# Tuning a minibinder against an HTH asnC-type protein from Acidiplasma aeolicum

Target, the HTH asnC-type domain-containing protein (possibly just one domain of it): MWEDILSGVLDETDIKILNLLLENGRMSDKSIGDLLKMSKSAIRARRLRLQENGYIKFIGLLVLQNLNLTYIDLLIKIKGSVNHNYIDELFDFIENNDHIYEITEYVGDYDFLIRIFDKNLLKVKRDVYNVIHKFDIIEKYKIMIAAKSHKAWGIKLS

Starting binder, 81 residues: GPTIYEIIDEVMKLVFEKNFDALLEFVKQGTEVLNKEVPQAAKDAGYVKLLRFDFESGAIVHLFYDKDGELGLVEIIYEIN

Predicted structure:
């Protein structure tokens, strides 16, 4: 899959390294080198360049549903033409809230997706209400409450 | 009938508690809209059944079920007037 998608964007060796790391992000440079018949230092140099260019990041992901936690997705549609200052206030609020995991801009029925998680219902409700009511730029919204997630980040979760 | 805030509060509470029998009982206070086809995006996510309830407040609640009959997604939709 990735060789077809990334051909012409990355060289073939980098794509092979990425395929191994996408399957196992903890694979050592030595192990990758053994599989690709390359030195540890050559793999390290390429991996570091991929990270420096921002093409890959190594993170630990919590599987929230297995911890009996869930997240709320909030889709919002902004009223017609609004002052950019109000949109900037919304983004400042979102960026300063560590419990807002994602904001994504869409072209379509809704303008933004905002993903919220927290330890309890009251905190999640507070964050949802703050987005909906504090910023008088929202035309409509959709609250999506995940009861079960089957796959995320390319990984089967159930 | 319940206000939009009462709907958000109760639906979120019952989903967080995983009390899906009480959730269904609550949303039946709205009017079920029959013969709703599952949108293609929801089909692509693995949902095969949709129940839609319209409330006098203007809120719409969707319940999406997977092929095993398990509730997988709940949506609350509201236009601010």
């Amino acid at each position: 899959m990735w060789e077809d998608i990334l051909s012409g964007v990355l060289d073939e060796t980098d794509i092979k390294i990425l395929n191994l790391l996408l399957e196992n992000g903890r694979m050592s440079d030595k192990s990758i080198g053994d599989l690709l018949k390359m030195s540890k230092s050559a793999i390290r140099a390429r991996r570091l360049r991929l990270q420096e260019n921002g093409y890959i990041k190594f993170i630990g992901l919590l599987v929230l549903q297995n911890l009996n936690l869930t997240y709320i997705d909030l889709l919002i549609k902004i009223k017609g033409s609004v002052n950019h200052n109000y949109i900037d206030e919304l983004f400042d609020f979102i960026e300063n809230n560590d419990h807002i995991y994602e904001i994504t801009e869409y072209v379509g029925d809704y303008d933004f997706l905002i993903r919220i998680f927290d330890k309890n219902l009251l905190k999640v409700k507070r964050d949802v209400y703050n987005v909906i009511h504090k910023f008088d730029i929202i035309e409509k919204y959709k609250i999506m409450i995940a009861a079960k997630s089957h796959k995320a980040w390319g990984i089967k979760l159930s | 009938g319940p206000t939009i805030y009462e709907i958000i509060d109760e639906v979120m509470k019952l989903v967080f508690e995983k009390n899906f029998d009480a959730l269904l009982e609550f949303v039946k206070q709205g009017t079920e809209v029959l013969n709703k086809e599952v949108p293609q995006a929801a089909k692509d996510a693995g949902y095969v059944k949709l129940l839609r309830f319209d409330f006098e407040s203007g809120a719409i609640v969707h319940l999406f079920y997977d092929k095993d009959g398990e509730l997988g997604l709940v949506e609350i939709i509201y236009e601010i007037n």

The site has a helical part and a strand part. The binder's first helix lies against the target helix carrying L121, V124, K125, Y129 and H133, and also reaches the target's I143 and I145. The binder's third strand runs alongside target residues E139 to A147, pairing with them through backbone hydrogen bonds.

All structures here come from models, and all outcomes are predictions from scoring those modelled interfaces, so nothing has been measured. Each round makes its substitutions in the running best, initially the starting binder, and is compared with it.

## Round 1: M12A

With M12A, computed binding goes down. M12 sits in the binder's first helix and reaches into a largely hydrophobic patch formed by the target's I72, L121, V124, I145 and the stem of K125. The alanine variant has no reliably modelled pose, so its contacts are unknown, but a lone methyl group probably leaves this patch underfilled. Methionine stays.

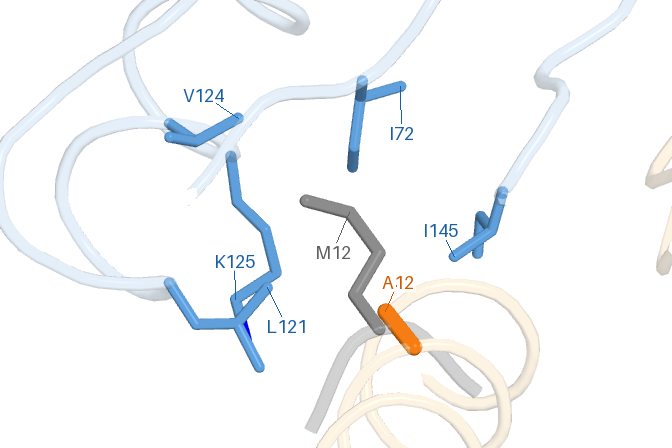
M12A near target I72, L121, V124, K125 and I145, with the old side chain gray, the new one orange and target residues blue. Throughout, dashed lines are the polar contacts of just the one model drawn; only those that persist from model to model count as bonds in the text.

## Round 2: I8V

I8V leaves computed binding about level. One helical turn before position 12, the binder's I8 rests on target Y129, Y141 and I143. The shorter valine keeps Y129 and I143 but misses Y141. Binder D9 also loses its hydrogen bond to target Y129, and binder M12 and F16 lose touch with target I72. These losses appear tolerable, but nothing is gained and I8 is kept.

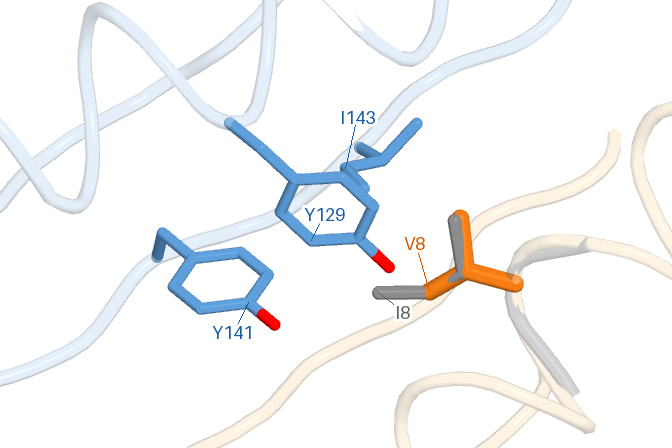
I8V beside target Y129, Y141 and I143.

## Round 3: V15M

Computed binding goes up with V15M. Valine at this first-helix position touches only target I145, while methionine keeps that contact and extends to A147. A longer, flexible nonpolar side chain plausibly covers more of the target strand, enough to offset the binder's V74 no longer packing against I145. This variant becomes the running best.

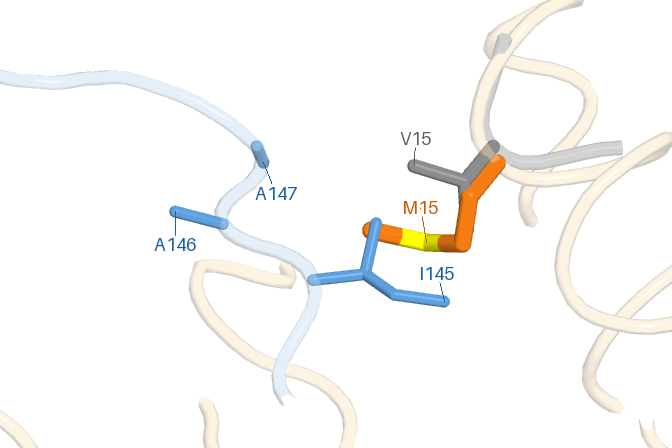
V15M with target I145, A146 and A147.

## Round 4: I77L

Swapping isomers with I77L makes no real difference to computed binding. Both side chains lie against target K142 from the binder's third strand. The carbon stem of a lysine seems indifferent to where its neighbor branches. The running best retains I77.

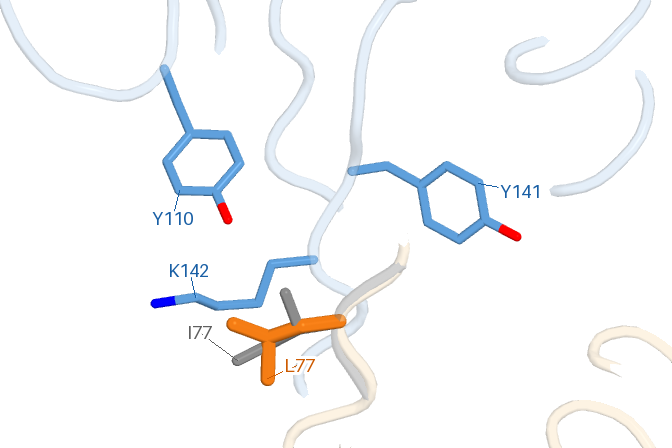
I77L with target Y110, Y141 and K142.

## Round 5: Y5Q

After Y5Q, computed binding holds roughly steady. Near the start of the binder's first helix, Y5 leans on target Y129 and H133 and hydrogen-bonds to H133. Glutamine gives up H133, but still touches Y129 and makes a hydrogen bond to it involving the backbone. That may be an even trade. Y5 remains.

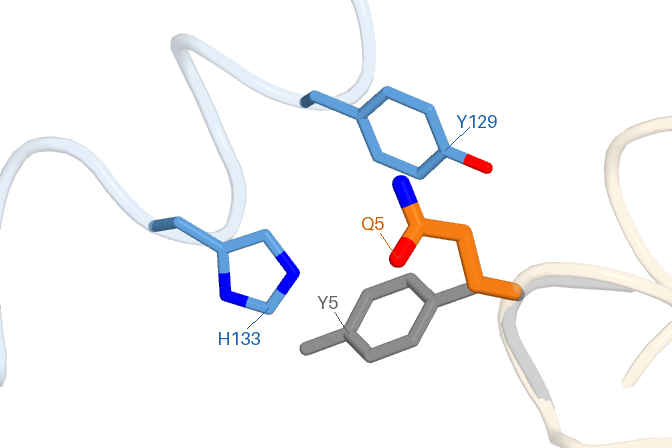
Y5Q next to target Y129 and H133.

## Round 6: M12E

M12E sends computed binding sharply down. In the running best, the binder's M12 nestles against target L121, V124 and K125, and with glutamate the model finds no convincing placement. Although K125 is a potential charge partner, the likely problem is the cost of stripping water from a carboxylate among hydrophobic side chains. The substitution is dropped.

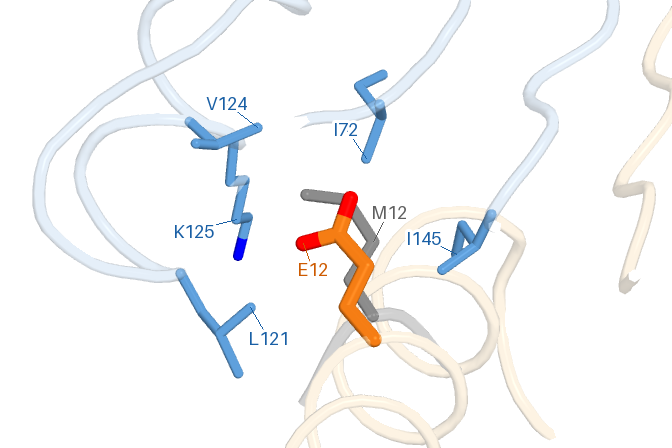
M12E among target I72, L121, V124, K125 and I145.

## Round 7: L73F and I80E

Together, L73F and I80E bring computed binding down. On the binder's third strand, L73 contacts target M144, whereas phenylalanine contacts A146 instead. Just past that strand, binder I80 packs against target I138 and Y141. Glutamate preserves the backbone hydrogen bond to E139 but trades that nonpolar packing for contact with E139, another acid.

The salt bridge from binder E75 to target K142 disappears too. Any of these changes could contribute, and the two substitutions cannot be judged separately. Neither is kept.

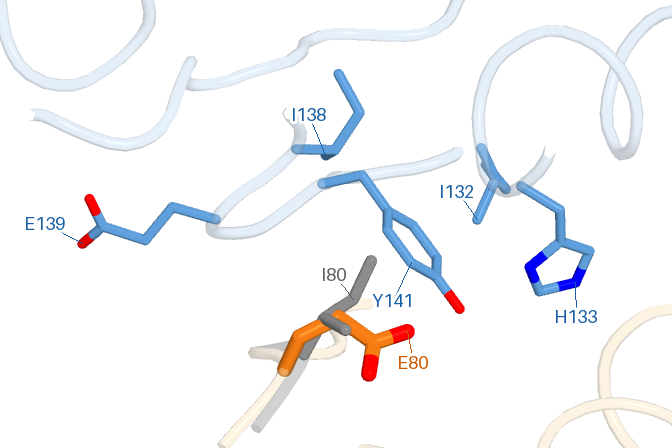
I80E with target I132, H133, I138, E139 and Y141.

## Round 8: E75Q

Computed binding goes down with E75Q alone. From the binder's third strand, E75 lies against target K142 and M144 and forms a salt bridge with K142. Glutamine is nearly the same shape and touches both residues, but lacks the charge and loses the bridge. That makes the ion pair the likely reason to prefer glutamate, which stays.

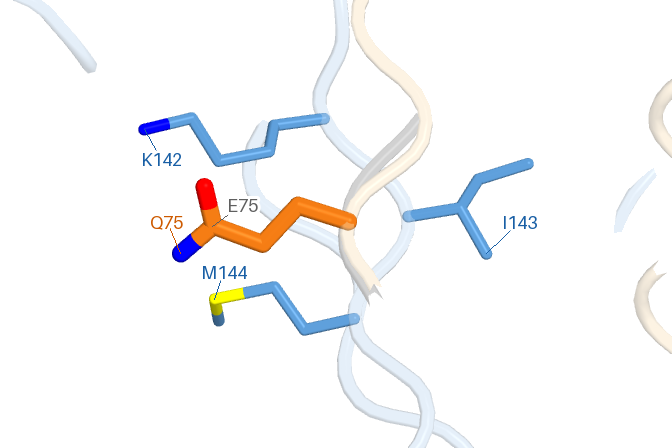
E75Q across from target K142, I143 and M144.

## Round 9: V74W

V74W produces a steep fall in computed binding. The binder's V74 is part of the strand pairing, with its backbone hydrogen-bonded to target I145. No dependable pose emerges for tryptophan. Valine suits a strand well, and a bulky indole may simply not fit while the two backbones remain close enough to pair. V74 is retained.

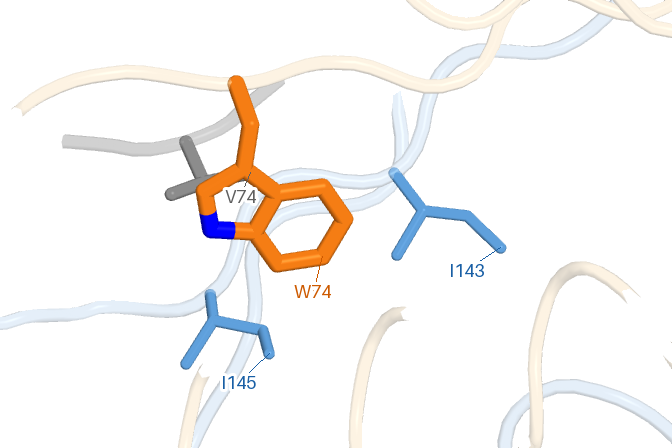
V74W near target I143 and I145.

## Round 10: D9Q and I76V

With D9Q and I76V combined, computed binding goes down a long way. In the first helix, binder D9 makes a salt bridge to target K125 and a hydrogen bond to Y129. Glutamine still touches and hydrogen-bonds to K125, but loses both the ion pair and the Y129 bond. On the third strand, V76 keeps the backbone bond that I76 makes to target I143, and binder M12 picks up contact with target I145.

The lost charge is a reasonable suspect, but the smaller valine could also loosen packing, and neither is tested alone. Both are discarded.

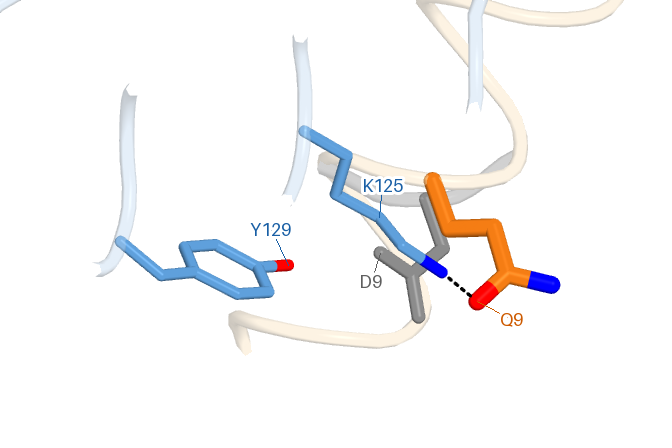
D9Q facing target K125 and Y129.

## Round 11: M12R

Computed binding also drops heavily with M12R. Methionine's contacts with target L121, V124 and K125 give way to a complex that cannot be modelled with confidence. Arginine has the length, but would bring a positive charge into a greasy patch beside K125. Since glutamate fares badly too, the patch appears to disfavor charge of either sign. M12 stays.

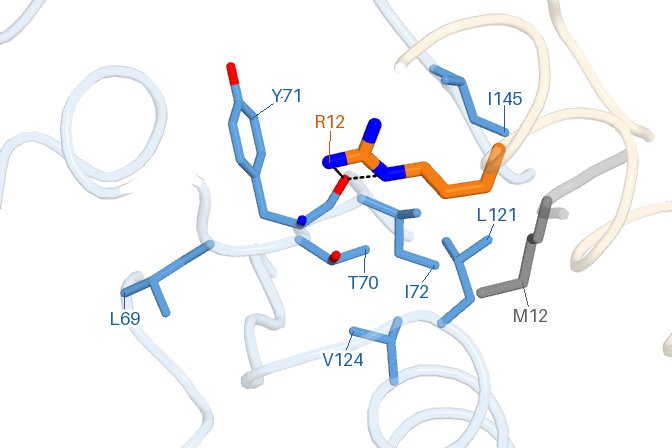
M12R with target residues including I72, L121, V124 and I145.

## Round 12: E79D

E79D leaves computed binding essentially unchanged. At the end of the binder's third strand, either acid rests against target K140. Aspartate also sits close to the like charge of target E139, with no evident net penalty. The running best keeps E79.

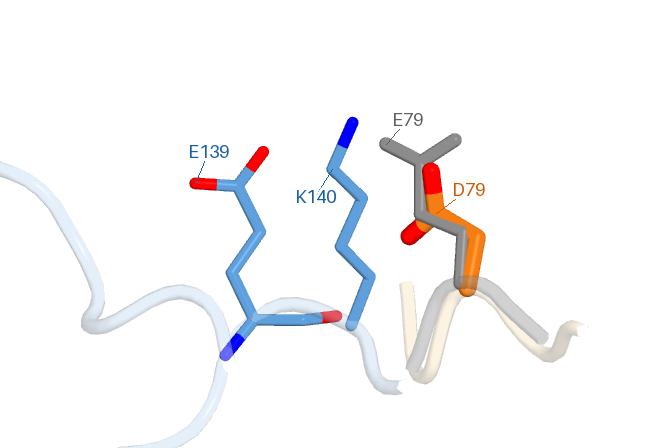
E79D beside target E139 and K140.

## Round 13: M12F and T31L

Computed binding rises when M12F and T31L are made together. Phenylalanine keeps methionine's contacts with target L121, V124 and K125 and adds I143 and I145, spanning the target's helix and strand. Around it, binder I8 gains target K125, binder F16 shifts from target T70 toward N120 and L122, and binder K13 leaves target L121.

Position 31, in a binder loop, has no consistent target contact as threonine or leucine. Fuller hydrophobic packing by F12 is the more visible explanation, but an indirect effect of L31 cannot be excluded. Both enter the running best.

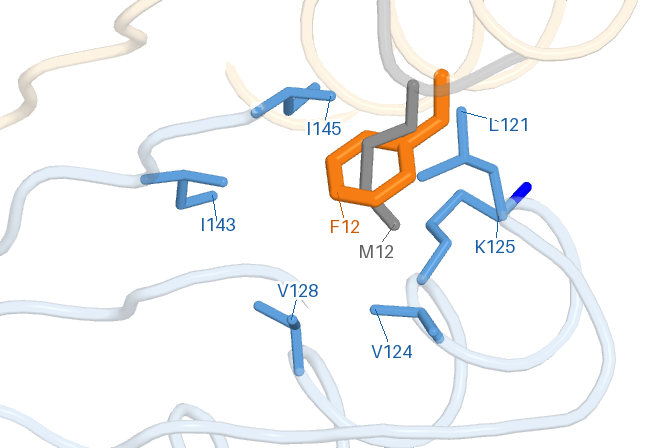
M12F among target L121, V124, K125, V128, I143 and I145.

## Round 14: K13L

K13L pushes computed binding up. Lysine and leucine at this first-helix position both only graze target L122, so the direct contacts do not explain the gain. Elsewhere, binder M15 and F20 now pack against target A147 and binder L73 against I145, while binder Y5 loses its hydrogen bond to H133. A small shift in how the binder sits may be involved. L13 joins the running best.

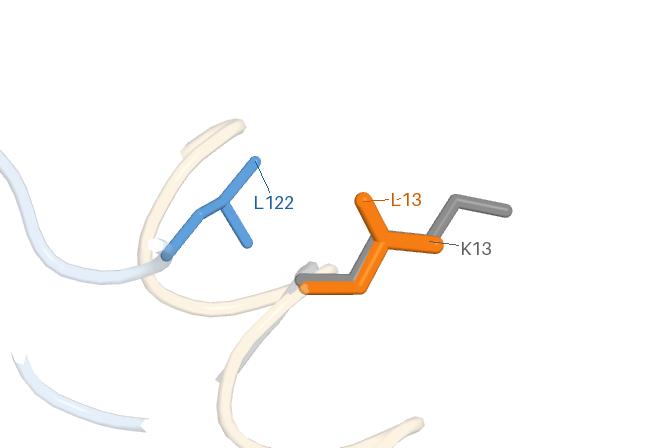
K13L near target L122.

## Round 15: F12P

With F12P, computed binding plunges. Proline touches target I72, L121 and I145, but gives up the ring's contacts with V124, K125 and I143. Binder Y5 loses its backbone hydrogen bond to target Y129 and its contact with H133, and binder F16 leaves N120. New packing by binder L13, L73 and V74 does not compensate.

Proline is small and lacks the backbone NH that a helix needs, so it probably both underfills the patch and strains the helix. F12 stays.

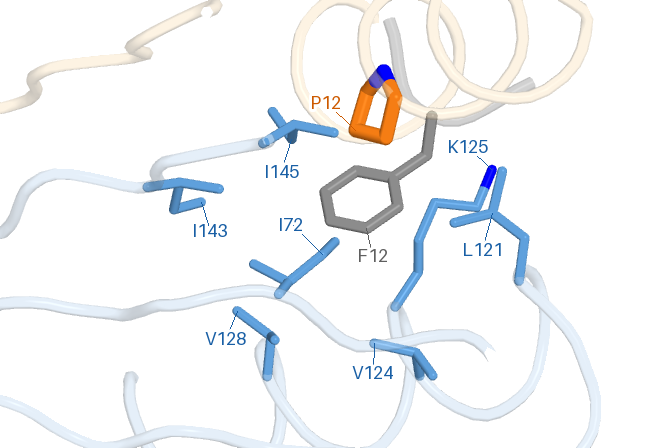
F12P with target residues including L121, V124, K125, I143 and I145.

## Round 16: I8L and E75F

The pair I8L and E75F takes computed binding far down. Beforehand, binder I8 packs against target K125, Y129, Y141 and I143, and binder E75 contacts M144 and pairs with K142. The variant yields no trustworthy pose. Phenylalanine cannot make the salt bridge that round 8 suggests is useful, and leucine's branching may fit poorly, but their separate shares are unknown. Neither is carried forward.

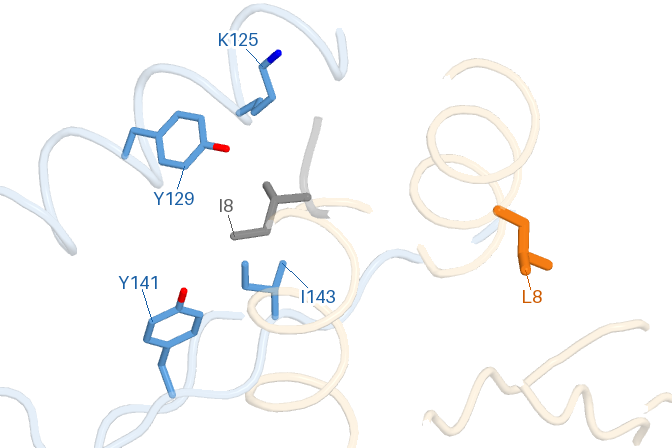
I8L, overlaid on the earlier design's pose, with target K125, Y129, Y141 and I143.

## The best design and what this target wants

The best design comes from round 14 and carries M12F, K13L, V15M and T31L. Its computed binding is far above that of the starting binder, and its interface is modelled with confidence.

Final sequence: GPTIYEIIDEVFLLMFEKNFDALLEFVKQGLEVLNKEVPQAAKDAGYVKLLRFDFESGAIVHLFYDKDGELGLVEIIYEIN

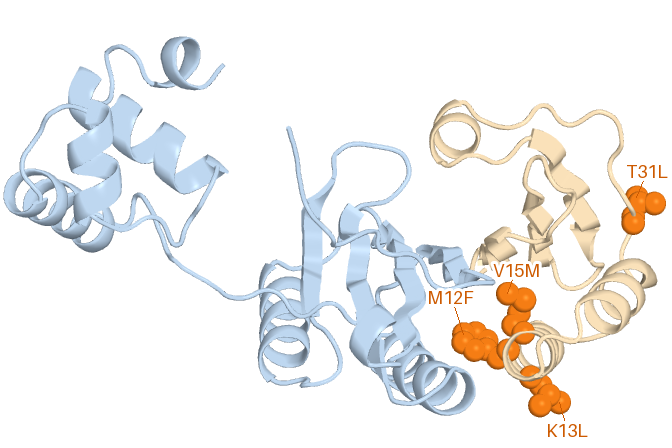
The final complex, with the target pale blue, the binder pale orange and side chains that differ from the start as orange spheres.

The predictions favor a large hydrophobic side chain at binder position 12, between target L121, V124, I143 and I145. Methionine serves, and the best design has phenylalanine, introduced alongside L31. Nonpolar neighbors surround it: isoleucine or valine at 8, methionine at 15 reaching toward target A147, and F16 against target L121. Leucine is preferred to lysine at 13, for reasons that remain unclear.

They also favor preserving the backbone pairing of binder G72, V74, I76, Y78 and I80 with the target strand, and keeping acids opposite the target's lysines. The case is clearest for binder E75 with target K142. The evidence for binder D9 with target K125, and for nonpolar L73 and I80, comes only from paired substitutions. Binder positions 5, 77 and 79 tolerate the alternatives tried.

What the predictions say to avoid is alanine, proline or a charge at position 12, tryptophan's bulk at 74, and removing the negative charge at 75.